User: Which surface of centromere protein S, from Gryllus longicercus, does this 63-residue minibinder cover?

Target: MENIDHEKKLKITCYKAVKNVCQETAKNMGLGMEKAATDLISELIWKKAKRIAEDLELFAKHAKRSTINADDIKLLVRHNEKLKEDLSKLAEEMKKARKSKKSNVATDNDFAEVDSL

Starting binder: SSRRELAREAIEQIEDKLLLFLFVAAERADDDGDGDSGPRFRSPSDSSESFVEPFVSFVRKRN

Predicted structure:
């Protein structure tokens, strides 16, 4: 019974995050979104988040690990070509940022590219 | 309709942020390869609940 408050807090935090994204998306599209729709979306996202967490735990456990790694997320989204591409792009951007910092005069410049001639 | 498209777009953005987030967190833990990076503390059963809270909070913080 003591841990019921923890799950409720997580669900409320999830709802607040969903509400913020819904409001921003509606603003960007020049539309309004009703509270009932926001509530429904929040419930769907909560269910998806719990399923994602459960699947990633099972993937790590199957690999005899106690922690999730990037391969687990890649496995989770293996059938979603859009997300696979987005993850690959993000991974490349992260590598570029690290390479930029490791190269010579690389300052904290977000767009430090190596393609200068 | 516009409202149905809005709902679909919002759901997609939230799901993408969640998954991208988890990927970044996992990549940082893997790249560092040390013990001081992420949430390897406690027990495996706590990891699912610990996992949900951090990424939900991070999604909120980014928006």

Model: A long, largely hydrophobic surface with scattered charges. The binder's first helix runs from target Met29 and Leu31, past Ile45 and Lys48, to Leu90 and Met94, while its second helix touches target Ala49. All structures and outcomes here are computed predictions, untested by experiment. Each variant edits the template, meaning the best binder so far.

User: With Phe23→Tyr and Asp31→Arg, would you call the binder stronger or weaker?

Model: Neither; predicted binding is comparable, so the template stays. Tyr23 keeps most of phenylalanine's pocket, including target Ile73 and Leu87, but loses Ala91. Arg31 trades a salt bridge with target Arg98 for a close approach of like charges, at no evident net cost.

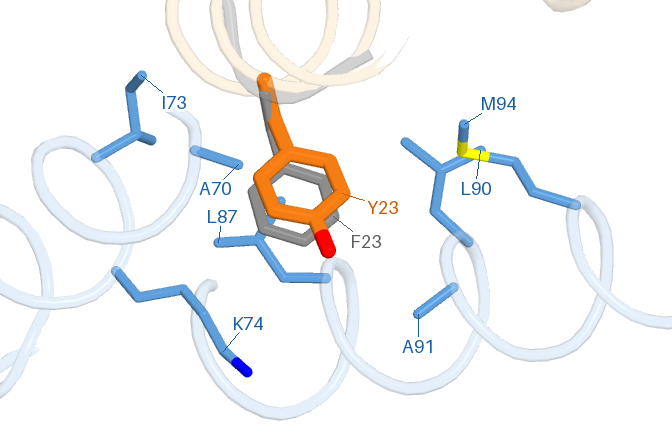
Phe23→Tyr among target residues including Ile73 and Leu87, with the old side chain gray, the new one orange and the target's residues blue. Only one of the repeated predictions is pictured each time, with dashes for its possible hydrogen bonds; the text counts only contacts that most of the models share.

User: Label Glu9→Met, Phe23→Asn, Pro44→Ile and Val56→Thr as a gain, loss or neutral.

Model: A predicted loss. Glu9 originally lies against target Thr25 and Met29, and Phe23 against Ile73 and Leu87. Small, polar asparagine plausibly suits that greasy pocket poorly, but this variant cannot be placed reliably, so the cause is uncertain.

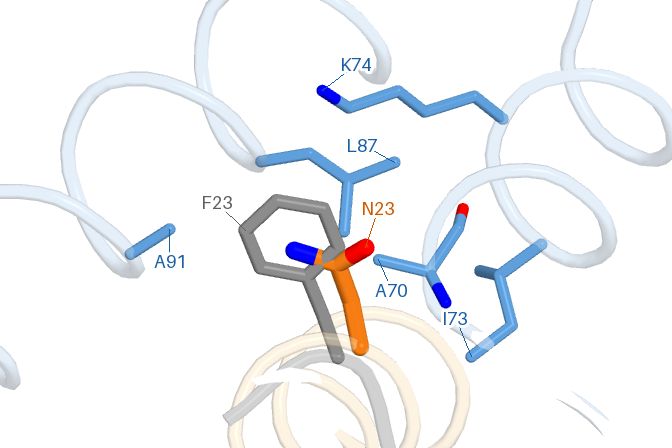
Phe23→Asn with target Ala70, Ile73, Lys74, Leu87 and Ala91.

User: Could Asp32→Leu, Glu49→Asp and Val56→Ala weaken the interaction?

Model: Unlikely; it is expected to stay similar. None of these positions holds a lasting contact with the target, before or after.

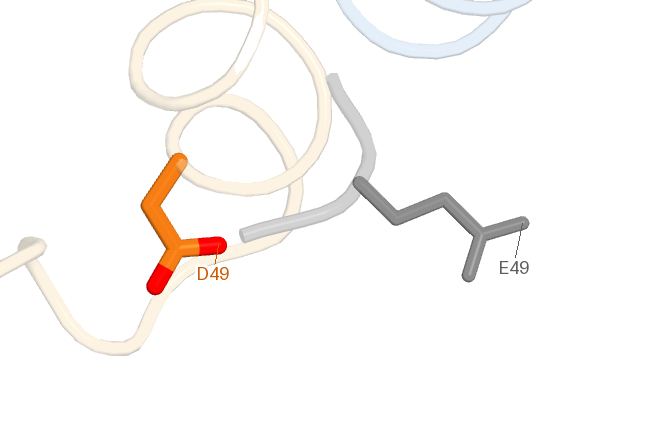
Glu49→Asp, with the old binder overlaid on the new pose and no target residue nearby.

User: Is Leu20→Arg with Ser43→Lys and Val59→Leu an upgrade over the template?

Model: Yes, a predicted upgrade, and all three carry forward. Leu20 lies against target Asp86, Leu87 and Leu90; arginine instead rests on Leu83 and forms a salt bridge with Asp86. Its long stem and positive tip seem suited to this acidic edge. The other edits make no steady contact, though their effects are not separated.

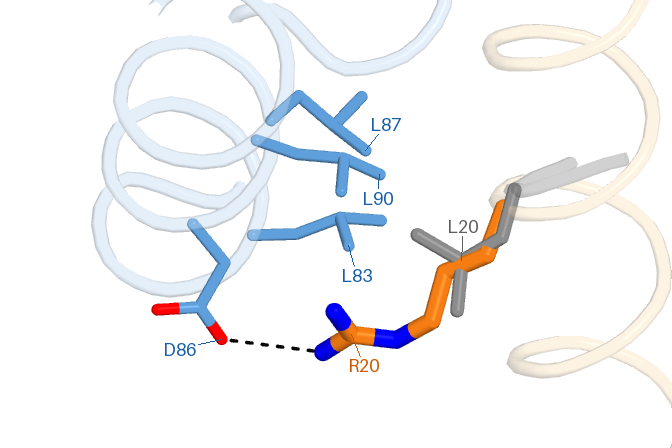
Leu20→Arg with target Leu83, Asp86, Leu87 and Leu90.

User: Would Leu19→Trp tighten or loosen the grip?

Model: Neither, by prediction. Tryptophan keeps target Val77 and Leu83 and adds Ile52, Ile73 and Leu76. However, binder Leu18 leaves target Ala49 and binder Arg20 rearranges, perhaps offsetting the extra packing.

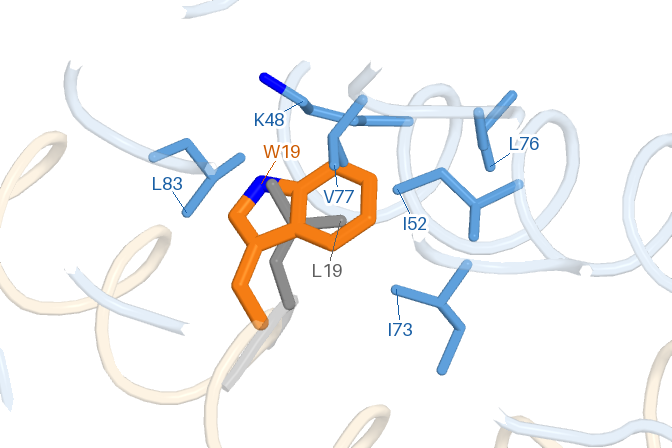
Leu19→Trp with target Ile52, Ile73, Leu76, Val77 and Leu83.

User: How does binding shift, if at all, with Glu49→Ala?

Model: It isn't predicted to shift. Neither side chain engages the target steadily, so this charge appears dispensable.

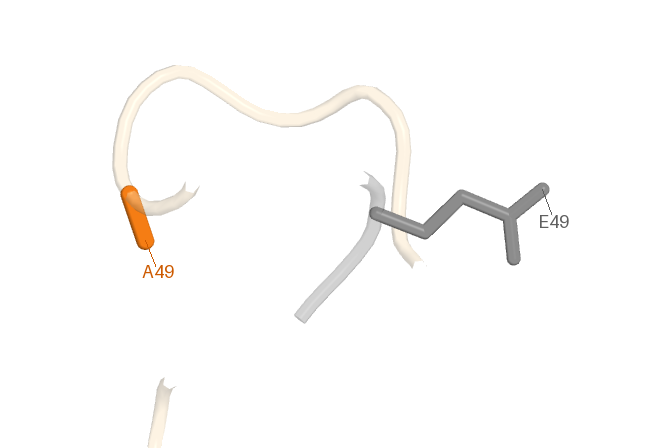
Glu49→Ala in overlaid binders, with no target residue close enough to draw.

User: Would Asp16→Arg and Asp31→Arg make a stronger or weaker binder?

Model: Stronger, as modelled, and both join the template. Asp16 only grazes target Leu83, whereas Arg16 settles against it and pairs with target Asp86. Arg31 again gives up the salt bridge to target Arg98, though it stays in contact. Better charge matching around Asp86 is a plausible explanation, but neither edit is tested alone.

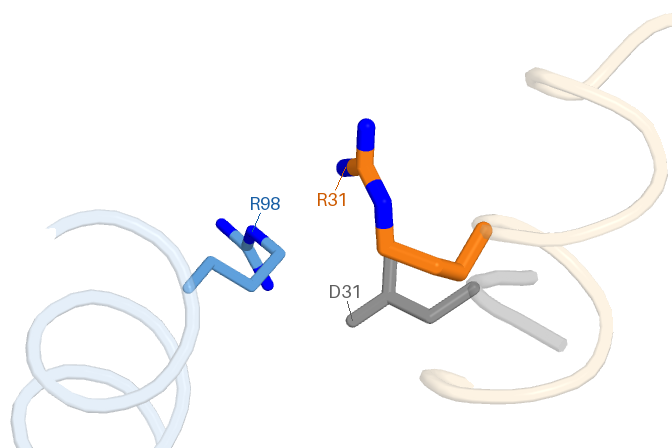
Asp31→Arg beside target Arg98.

User: Is Pro44→Ala a gain, a loss or neutral?

Model: Neutral in the prediction, so proline stays. This loop position goes from no steady contact to brushing target Glu54 and Glu57, apparently too lightly to matter.

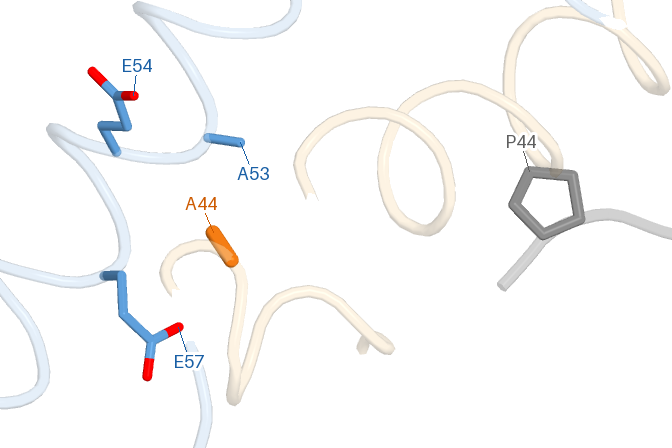
Pro44→Ala in overlaid binders, with target Ala53, Glu54 and Glu57.

User: Could Leu6→His, Glu12→Met, Ile14→Phe and Glu15→Arg weaken the interaction?

Model: Yes, weakening is predicted. His6 gains hydrogen bonds but loses leucine's contacts with target Leu31 and Met33. The salt bridges from Glu12 to target Lys82 and Glu15 to target Lys48 vanish, while bulkier Phe14 adds target Ala17 and the binder shifts. Any of these could contribute.

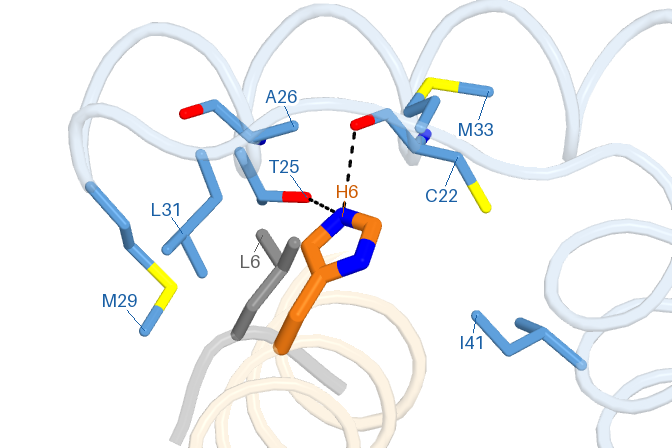
Leu6→His with target Cys22, Thr25, Ala26, Met29, Leu31 and Met33.

User: Is Ile11→Leu with Glu15→Asp, Arg20→Gln and Phe51→Ser an upgrade?

Model: No, it's a large predicted downgrade. Neutral Gln20 loses the salt bridge to target Asp86, and Ser51 exchanges aromatic packing against target Ala17 for a hydrogen bond to Glu57. Both are suspects. Leu11 swaps target Leu44 for Ile45, while Asp15 still pairs with target Lys48.

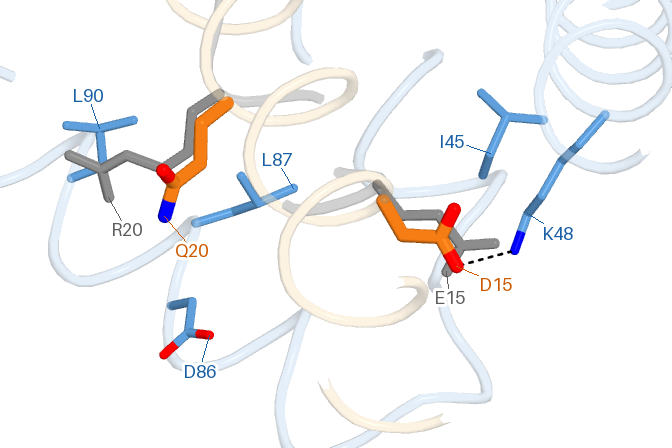
Arg20→Gln and Glu15→Asp with target Lys48, Asp86 and Leu90.

User: Would Ile14→Ala, Ser48→Met, Val52→Ala and Phe58→Tyr tighten or loosen the grip?

Model: They are predicted to tighten it, and this becomes the template. Ala14 gives up target Val18, Met48 gains target Ala17, and position 52 stays out of contact. The binder shifts, with residue 58 moving from target Ala53 to His6 and Leu10, and binder Phe51 and Phe55 also reaching Leu10. A smaller residue 14 may help the second helix seat its rings, though no edit can take sole credit.

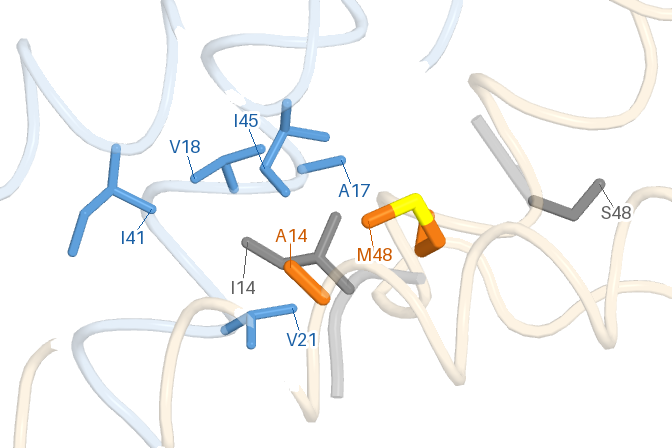
Ile14→Ala and Ser48→Met with target Ala17, Val18, Val21 and Ile45.

User: How does binding shift with Gln13→Lys and Tyr58→Thr?

Model: Predicted binding shifts sharply downward. Lys13 rests on target Val21, which glutamine only skims, but Thr58 loses target His6 and Leu10. As the pose changes, binder Phe51 leaves target Leu10 and binder Phe55 leaves target Ala53. This suggests that the ring at 58 helps anchor the second helix.

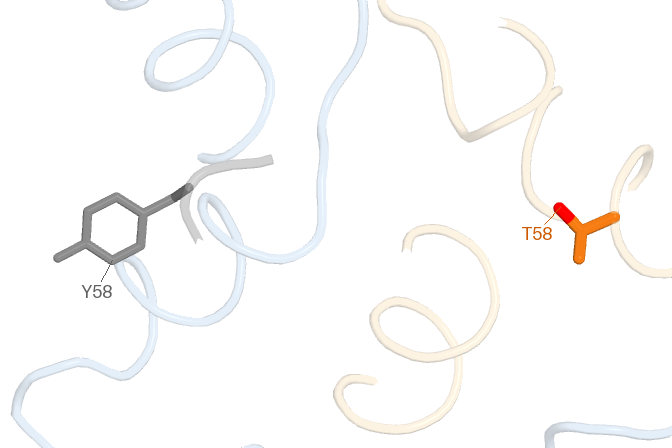
Tyr58→Thr in overlaid binders, with no target residue within drawing range.

User: With Glu5→Lys, Glu9→Ala, Ala14→Ile and Phe55→Trp, is the binder stronger or weaker?

Model: Weaker, by prediction. Trp55 keeps target Ala49 but loses Leu10 and Ala53, perhaps because it is too bulky. Ala9 hardly reaches target Thr25 and Met29, which glutamate covers. Ile14 regains target Val18, and position 5 grazes target Met29 either way.

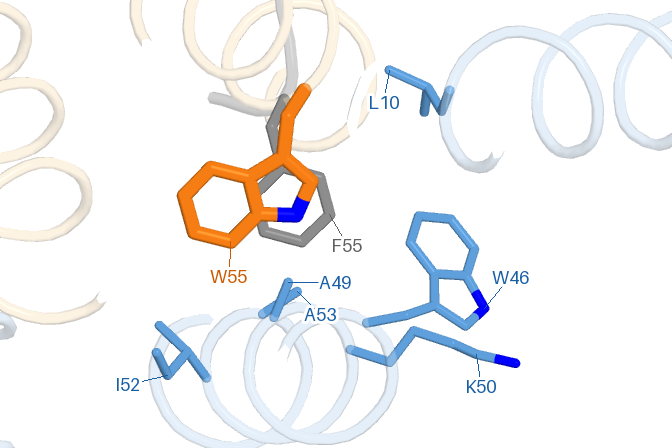
Phe55→Trp with target Leu10, Trp46, Ala49 and Ala53.

User: Label Leu18→Val with Val24→Gly as a gain, loss or neutral.

Model: A large predicted loss. Shorter Val18 no longer reaches target Ala49, and Gly24 retains little of valine's contact with target Leu90 and Met94. Both replacements also favor helices less, which may add to the cost.

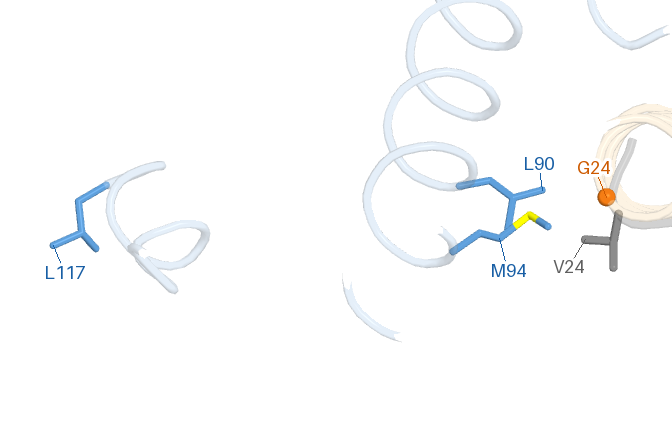
Val24→Gly with target Leu90, Met94 and Leu117.

User: Could Glu9→Leu and Asn63→Phe weaken the interaction?

Model: Yes, they are expected to weaken it. Leu9 keeps target Thr25 but loses Met29, and binder Pro54 leaves target Leu10. Phe63 lies against target Glu57 and Lys61, where asparagine only brushes the surface, but such charged neighbors may offer a hydrophobic ring little.

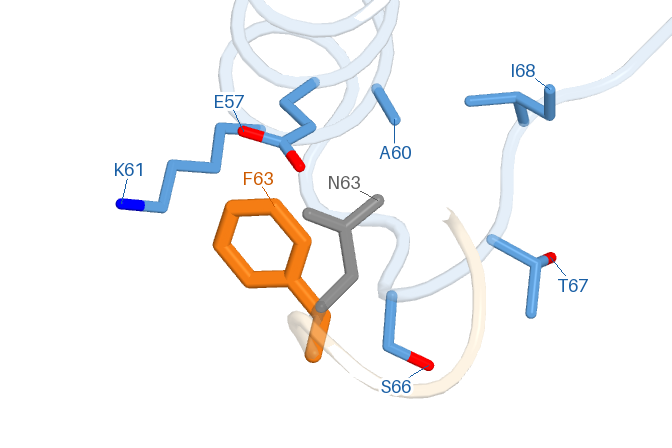
Asn63→Phe with target Glu57, Lys61 and Ser66.

User: Is Ser37→Pro an upgrade over the template?

Model: Yes, it's a predicted upgrade, and it is kept. Neither residue touches the target steadily, so contacts don't explain it. Proline might stiffen the connecting loop.

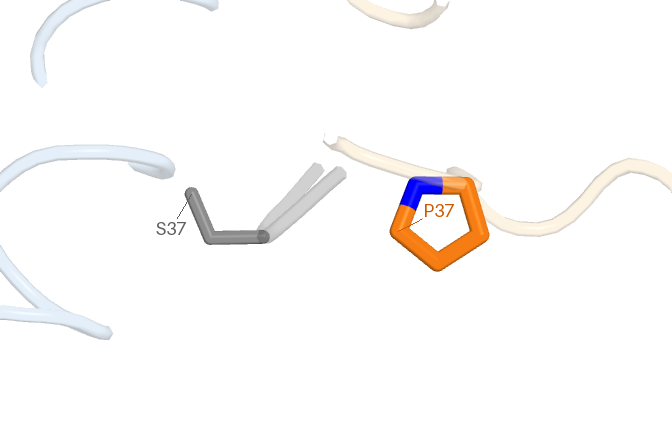
Ser37→Pro in overlaid binders, with no target residue nearby.

User: Which design is best overall?

Model: The one carrying Pro37, which has a confidently modelled interface and is predicted to bind far better than the start.

Its sequence: SSRRELAREAIEQAERKLLRFLFVAAERADRDGDGDPGPRFRKPSDSMESFAEPFVSYLRKRN

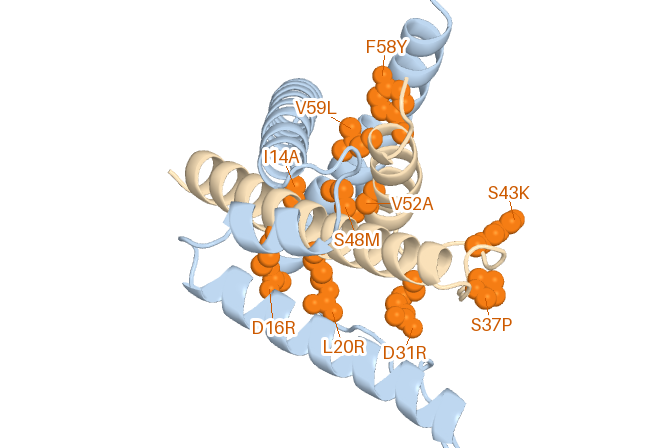
The final complex, with the target pale blue, the binder pale orange and side chains that differ from the start as orange spheres.

User: What does this target want from a binder?

Model: The predictions favor a hydrophobic stripe along the binder's first helix: Leu6 by target Met29, Ile11 by Ile41, Leu18 by Ala49, Leu19 by Val77, Phe23 by Ile73 and Leu87, and Val24 by Leu90 and Met94. Alongside it, they favor binder Glu9 near target Thr25, binder Glu15 opposite target Lys48, and arginines at 16 and 20 near target Asp86, although only Arg20 keeps that salt bridge in the final model.

They also favor a small binder residue at 14 combined with Met48 and the rings of Phe51, Phe55 and Tyr58, which gather around target Leu10, plus proline at loop position 37. They disfavor variants that shrink these hydrophobic anchors, make them polar or drop the salt bridges to target Lys48 or Asp86, though that evidence comes from combined edits. Extra bulk alone brings no reliable predicted gain.